Substitutions in a minibinder against a bacterial GIY-YIG domain-containing protein

The starting design is a helical minibinder of 63 residues, set against a bacterial GIY-YIG domain-containing protein.

Target sequence: MFFAKRNAEARMPAQPPSDSFAAHRFNPLDIPTHLLERFEESPLLNFPPAAAPAETGIYGLSLRQELVYIGKAARGSNLKRRFAEHARKIGGRKNIKLSQMQCRFLVIAEEWVHYAEHHLIGHYKPEWNGSGFGSHIPGAGRPGIKGPATWDQKYPPK

Starting binder sequence: DKEELIRLMLVLIHDGDFDDERMDKAFDLIQESIESDDEESLDKIGKKIEKLFEDVKKKRKKQ

This is the structural model for those sequences.
Amino acid sequence: MFFAKRNAEARMPAQPPSDSFAAHRFNPLDIPTHLLERFEESPLLNFPPAAAPAETGIYGLSLRQELVYIGKAARGSNLKRRFAEHARKIGGRKNIKLSQMQCRFLVIAEEWVHYAEHHLIGHYKPEWNGSGFGSHIPGAGRPGIKGPATWDQKYPPK
Amino acid sequence: DKEELIRLMLVLIHDGDFDDERMDKAFDLIQESIESDDEESLDKIGKKIEKLFEDVKKKRKKQ
């Protein structure tokens, strides 16, 4: 039975609960001084990751281990949802496979995610930012129109 | 208290409907706030952000 564990584990001091995402948590006051270092130290995971928190934060997507996109999960969304959305979009495209991709992320309080994203994009200038990849609008850069997004030209639908 | 003041600034920036140029200026002020050591400097920075927000409110009133 999955919870034969006694509720009364002896008198417990005030211990924080186990946190499987502790390595991803980031103090937003450190954005100007330590964000880049901490981002690069965060675990690099296969994409989509086996587990992602339903929390706000920022992330990077890498293609063949080269960082290509910086994004955020802001109010109204979360890291788990954003990764699933990106995996669905990329999985329907030619010239790219999910098995070639990695990700990393930091959990950051929702008020700070836009500021953190701004910081990372300004530093890395990733290829996919500004290419149309990050649009939620289906058909942004749709085929058969004058001027589809650069990303959609490179990775057309299957 | 410093962190709380900065959070209030971030709420104003989020709700301010800033264009890209004002957003860049606002985020420079956030960085300045994080690096600031005293309340007088934080108050001055907060007023600069409030002024950016007020300018946007004046324009939206004309809709």

On binder helix 1, E3 rests against target L29, I6 against W112, and L10 against E111 and W112. On helix 2, M23 meets target H114, F27 lies across H114, Y115 and H118, I30 touches Y115, Q31 touches P32, and I34 sits among P32, W112 and Y115.

All structures and binding changes here are computed predictions, not measurements. Every substitution is made in the binder, starting from the best design so far, called the reference.

1. With F18→A, the binder is expected to bind less tightly. F18 lies in a loop and has no steady contact with the target, yet the alanine variant cannot be placed on the target with confidence. The contacts do not explain this, though the ring may support the binder's own fold.

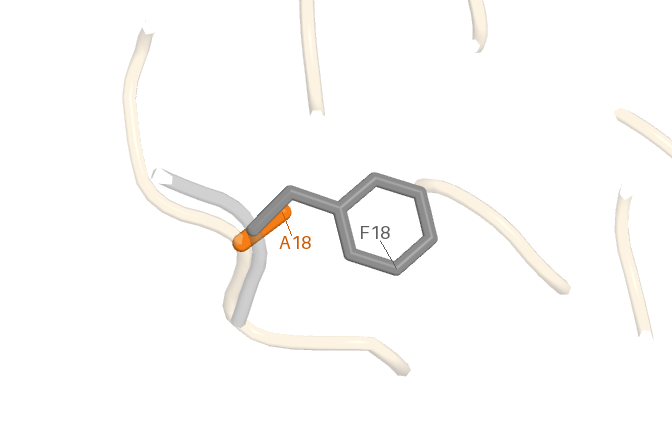
F18→A laid onto the reference pose, with the old side chain gray and the new one orange; target residues, blue in other close-ups, are too distant to draw. Only one of the repeated predictions is pictured each time, with dashes for its possible hydrogen bonds; some don't hold up in repeat predictions, and the text doesn't count them.

2. The predicted verdict on I30→L is a loss. I30 on helix 2 packs against target Y115, and with leucine the binding arrangement becomes uncertain. The two side chains are equal in size and both hydrophobic, so the position of the branch probably matters.

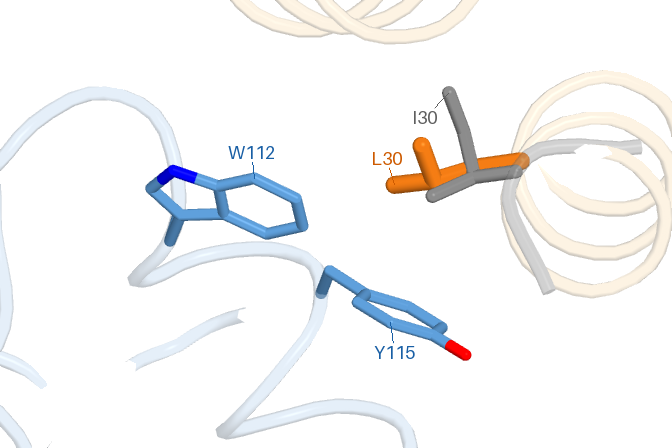
I30→L beside target W112 and Y115.

3. Once I34→M is made, the modelled interaction with the target is undermined. Isoleucine on helix 2 contacts target P32, W112 and Y115, whereas the methionine variant finds no reliable placement. A longer, more flexible chain may fit less well between these rings.

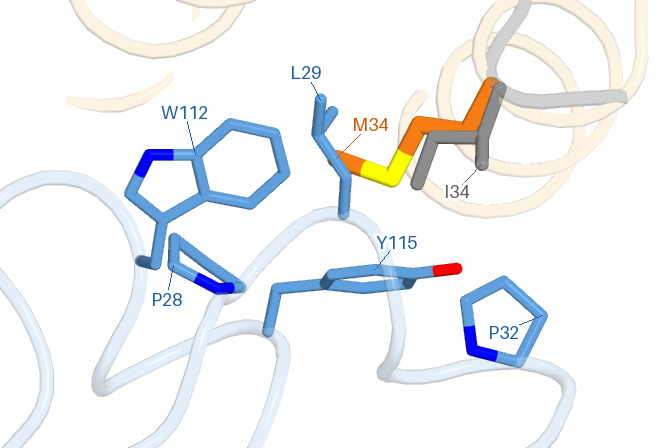
I34→M on the reference pose, among target P28, L29, P32, W112 and Y115.

4. Of the reference and the I6→Y + L10→V design, the better predicted binder is the reference. On helix 1, I6 and L10 both lean on target W112, and L10 also on E111. The variant adds bulk at one site and removes it at the other, and its position on the target is unresolved. Either change could be responsible.

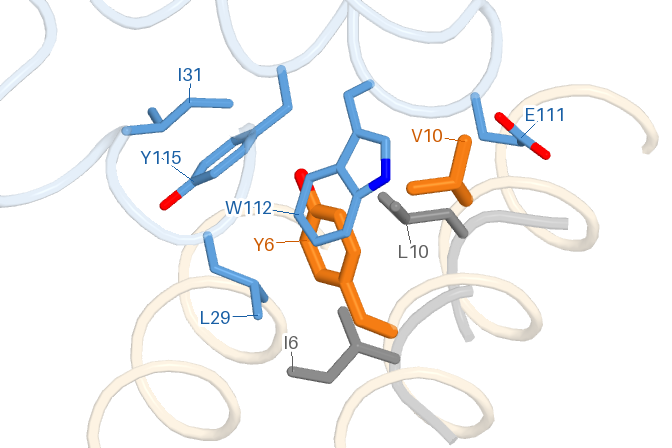
I6→Y + L10→V on the reference pose, near target L29, E111, W112 and Y115.

5. With I6→F + E35→R, binding is expected to weaken. A rigid ring replaces the isoleucine against target W112, and the charge reverses at a helix 2 site with no steady target contact. No dependable pose results. The ring may crowd W112, but its effect cannot be separated from that of the arginine.

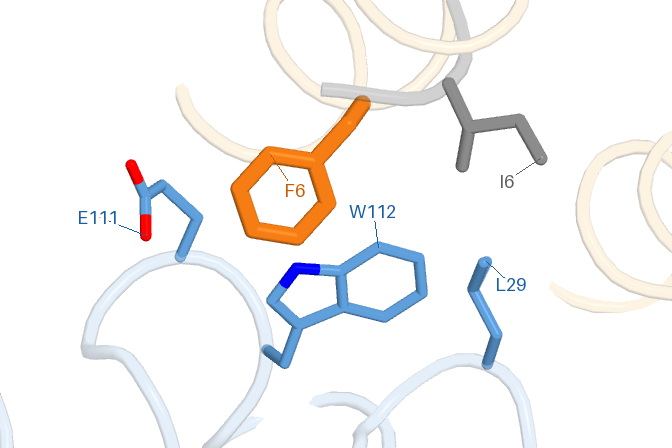
I6→F on the reference pose, near target L29, E111 and W112.

6. For F27→E, the computed verdict is a large loss. F27 on helix 2 spans target H114, Y115 and H118, and the glutamate variant has no well-defined binding mode. The likely cost is twofold: a broad aromatic contact disappears, and a charge that prefers water takes its place.

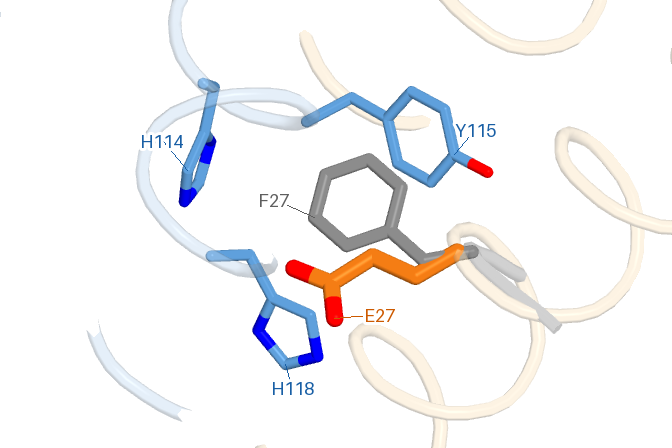
F27→E on the reference pose, facing target H114, Y115 and H118.

7. Once I6→V is made, the predicted interaction is weakened. Valine keeps the branching of isoleucine but is one carbon smaller, and the complex is no longer modelled with confidence. The shorter side chain may fall short of target W112, which I6 reaches.

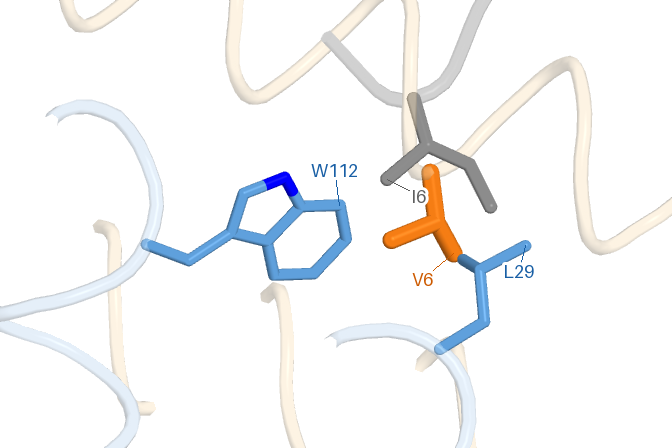
I6→V beside target L29 and W112.

8. Between the reference and L10→N, the prediction favors the reference. Leucine lies against target E111 and W112, while the asparagine variant has no trustworthy placement. A polar amide is probably a poor substitute for a hydrocarbon surface next to the tryptophan.

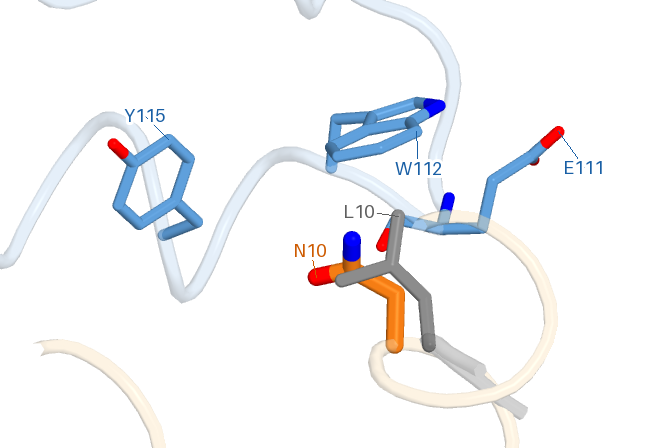
L10→N beside target E111, W112 and Y115.

9. With Q31→W, the binder is expected to hold the target less tightly. Glutamine on helix 2 touches target P32, and with tryptophan the docking becomes uncertain. The indole may be too bulky for this site. The starting design is still the reference.

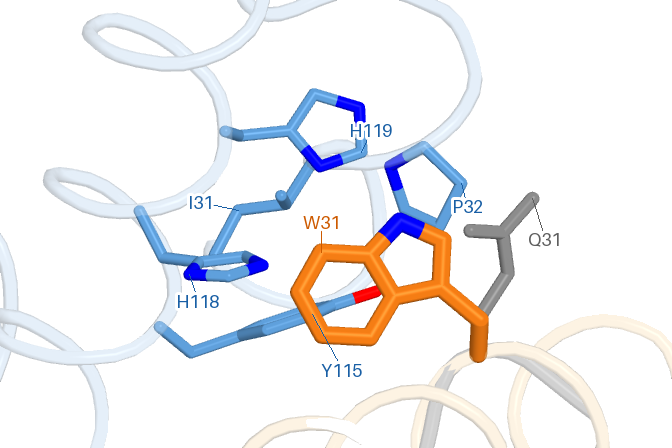
Q31→W on the reference pose, near target P32, Y115, H118 and H119.

10. The predicted verdict on H14→N is a large gain. H14 on helix 1 only grazes R75 in a target loop, whereas N14 hydrogen-bonds to the backbone of target E111. The small amide appears to have the reach and geometry for this bond, which could help fix helix 1 in place. This design becomes the reference.

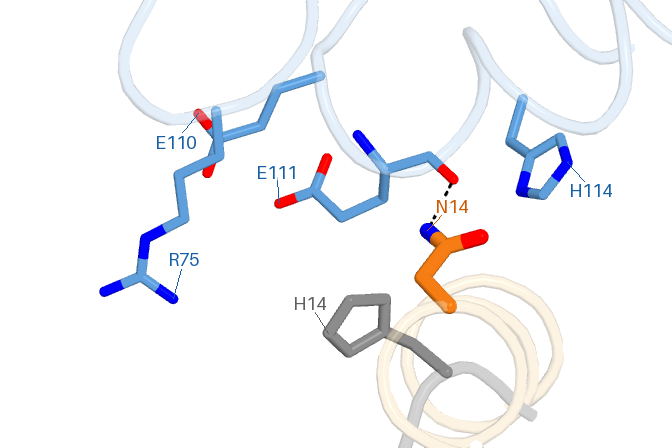
H14→N with target R75, E110, E111 and H114.

11. Once Q31→D is made, the modelled interaction is strengthened. In place of glutamine's contact with target P32, D31 hydrogen-bonds to Y115 and H119 and rests against Y115. Binder L10 also gains contact with Y115. A short carboxylate seems well suited to accept bonds from the tyrosine hydroxyl and the histidine ring. D31 is carried forward with N14.

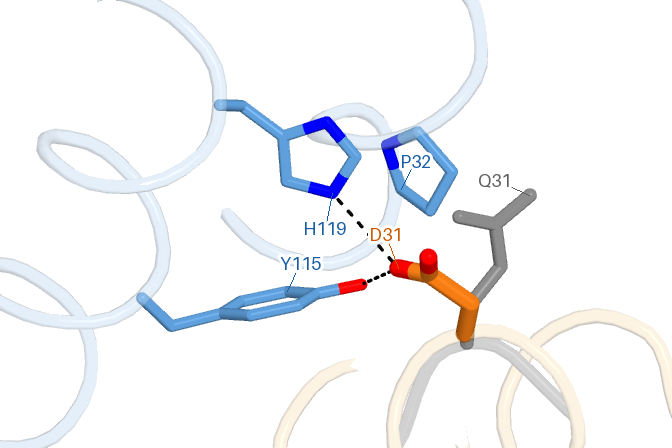
Q31→D with target P32, Y115 and H119.

12. Of the reference and I30→L + I34→L, the reference is predicted to bind better. Position 30 keeps target Y115 and adds W112, while position 34 keeps P32 and Y115 but trades L29, which it touches in the current reference, for W112. Binder I13 gains target H114, but E3 loses L29, and R7 loses its packing and salt bridge with E111. The paired leucines on helix 2 may shift how helix 1 sits.

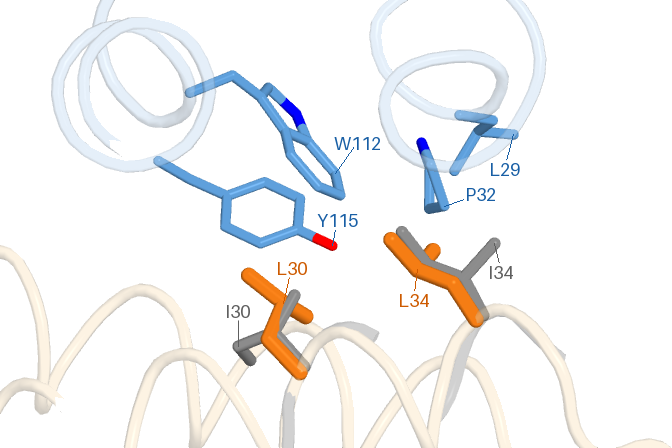
I30→L + I34→L with target L29, P32, W112 and Y115.

13. With D1→S, the binder is expected to bind about as tightly as before. Neither residue makes a lasting target contact from the loop at the start of the chain, which fits the lack of effect. The reference keeps D1.

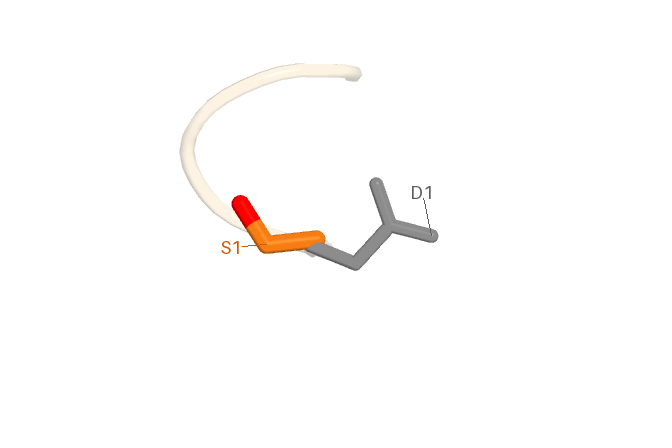
D1→S, with no target residue near enough to draw.

14. For E3→M, the computed verdict is a large loss. Methionine on helix 1 touches target L29 as glutamate does, but binder L10 loses Y115 and binder V11 loses E111. The local contact does not explain the size of the effect, although the distant losses suggest that the helix is seated differently.

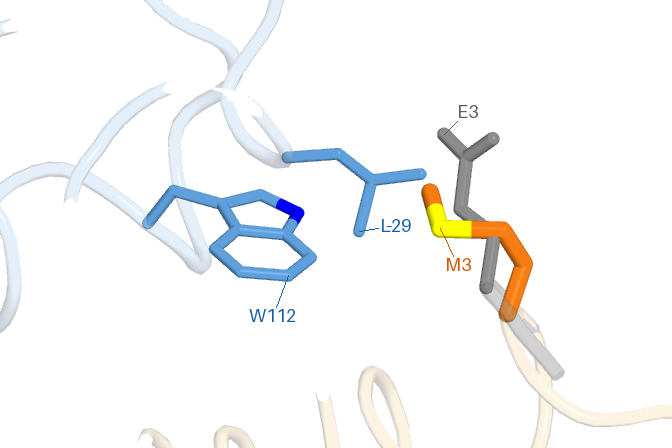
E3→M beside target L29 and W112.

15. Once L10→M is made, the predicted interaction stays about as strong as in the reference. Methionine retains leucine's contacts with target W112 and Y115 and adds E111, while binder R7 picks up W112. The site seems to accept another hydrophobic chain of similar volume, but the added contacts bring no clear benefit. L10 stays.

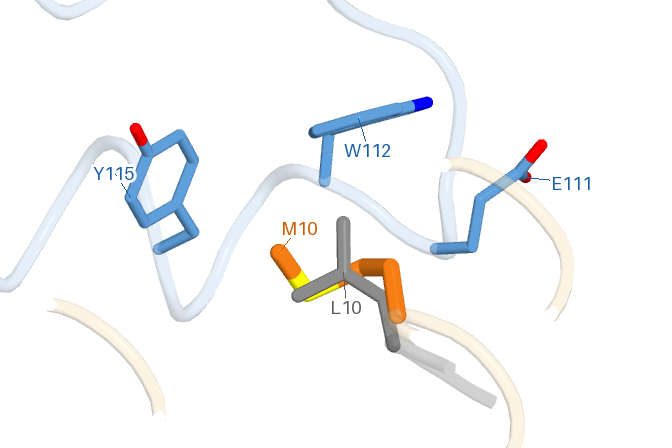
L10→M beside target E111, W112 and Y115.

16. Between the reference and D31→Y, the better predicted binder is the reference, by a wide margin. Tyrosine rests on target P32, and the hydrogen bonds to Y115 and H119 are gone. Binder I34 gains target W112, but L10, V11 and D24 part from Y115, E111 and H118, respectively. Together with the tryptophan result, this suggests that a large ring here disturbs the wider interface.

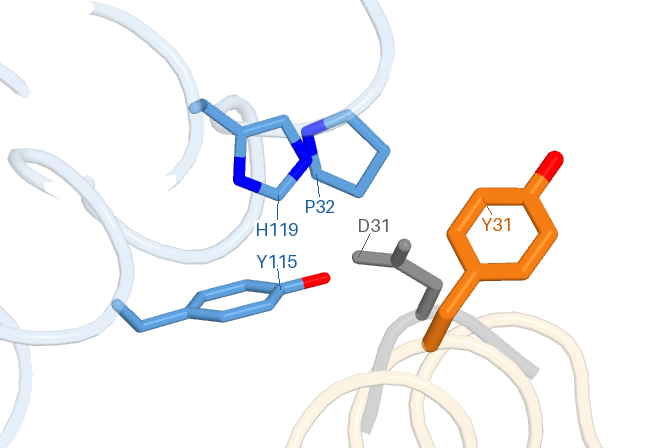
D31→Y with target P32, Y115 and H119.

17. With N14→A, looser binding is expected. Alanine cannot make the side-chain hydrogen bond to the backbone of target E111 and has no consistent target contact. Binder V11 also loses its hold on E111. This implies that asparagine contributes through its amide, beyond simply being smaller than histidine.

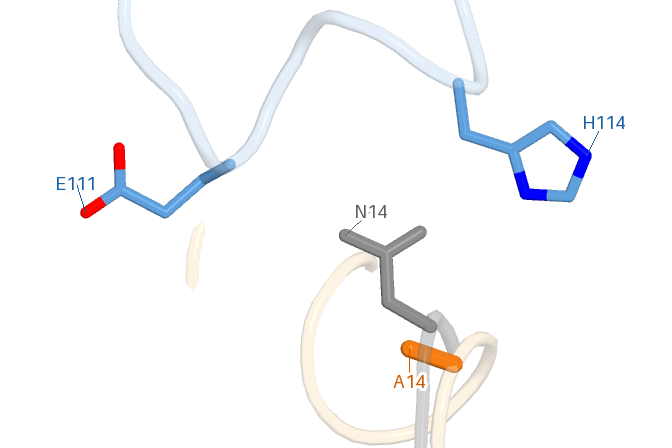
N14→A beside target E111 and H114.

18. The predicted verdict on D28→A + K59→E is a gain. Neither position 28 on helix 2 nor position 59 on helix 3 steadily touches the target, before or after, so the contacts offer no explanation. Alanine's preference for helices or the altered charge distribution might help, but neither substitution is tested alone. Both are kept.

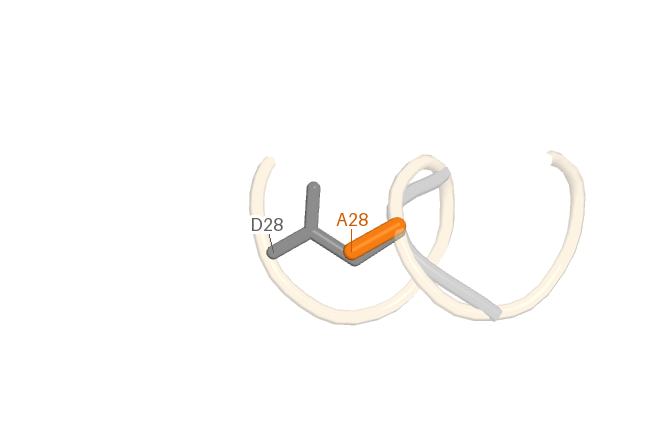
D28→A, with no target residue near enough to draw.

The best design overall is design 18, which carries H14→N + D28→A + Q31→D + K59→E. It is predicted to bind far better than the start, and its interface is modelled with confidence.

Final binder sequence: DKEELIRLMLVLINDGDFDDERMDKAFALIDESIESDDEESLDKIGKKIEKLFEDVKKERKKQ

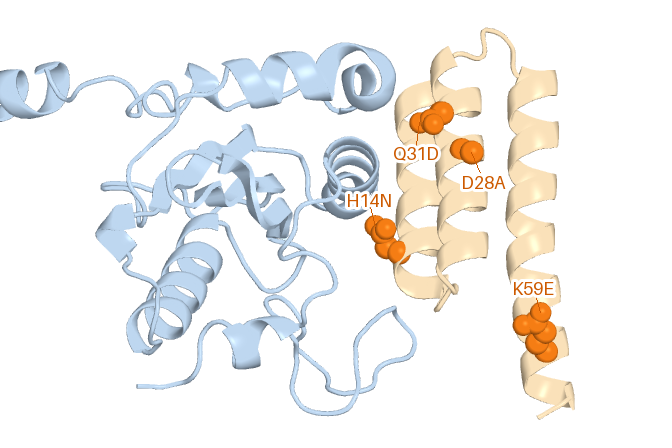
The final complex, with the target pale blue, the binder pale orange and the side chains that differ from the start as orange spheres.

Against this target, the predictions favor a closely fitted hydrophobic face over W112, Y115 and their neighbors. On the binder, that means isoleucine at 6 against target W112, leucine or methionine at 10 against W112 and Y115, and phenylalanine at 27 across H114, Y115 and H118. Isoleucine is also preferred at 30 against Y115, and at 34 against P32 and Y115.

Around that face, the predictions favor short polar side chains with specific partners: asparagine at binder position 14 for the backbone of target E111, and aspartate at 31 for Y115 and H119. Glutamate is preferred to methionine at 3, beside target L29. The final model also has salt bridges from binder R7 to target E111 and from binder D15 to target R75, though neither position is varied. Binder A28 and E59 are favored as a pair, for reasons that remain unclear.

The changes to avoid, on these predictions, are large aromatic rings at 31, glutamate at 27, a polar amide at 10, histidine or alanine at 14, and reshaping of the interface isoleucines, even by a step as small as valine at 6 or leucine at 30.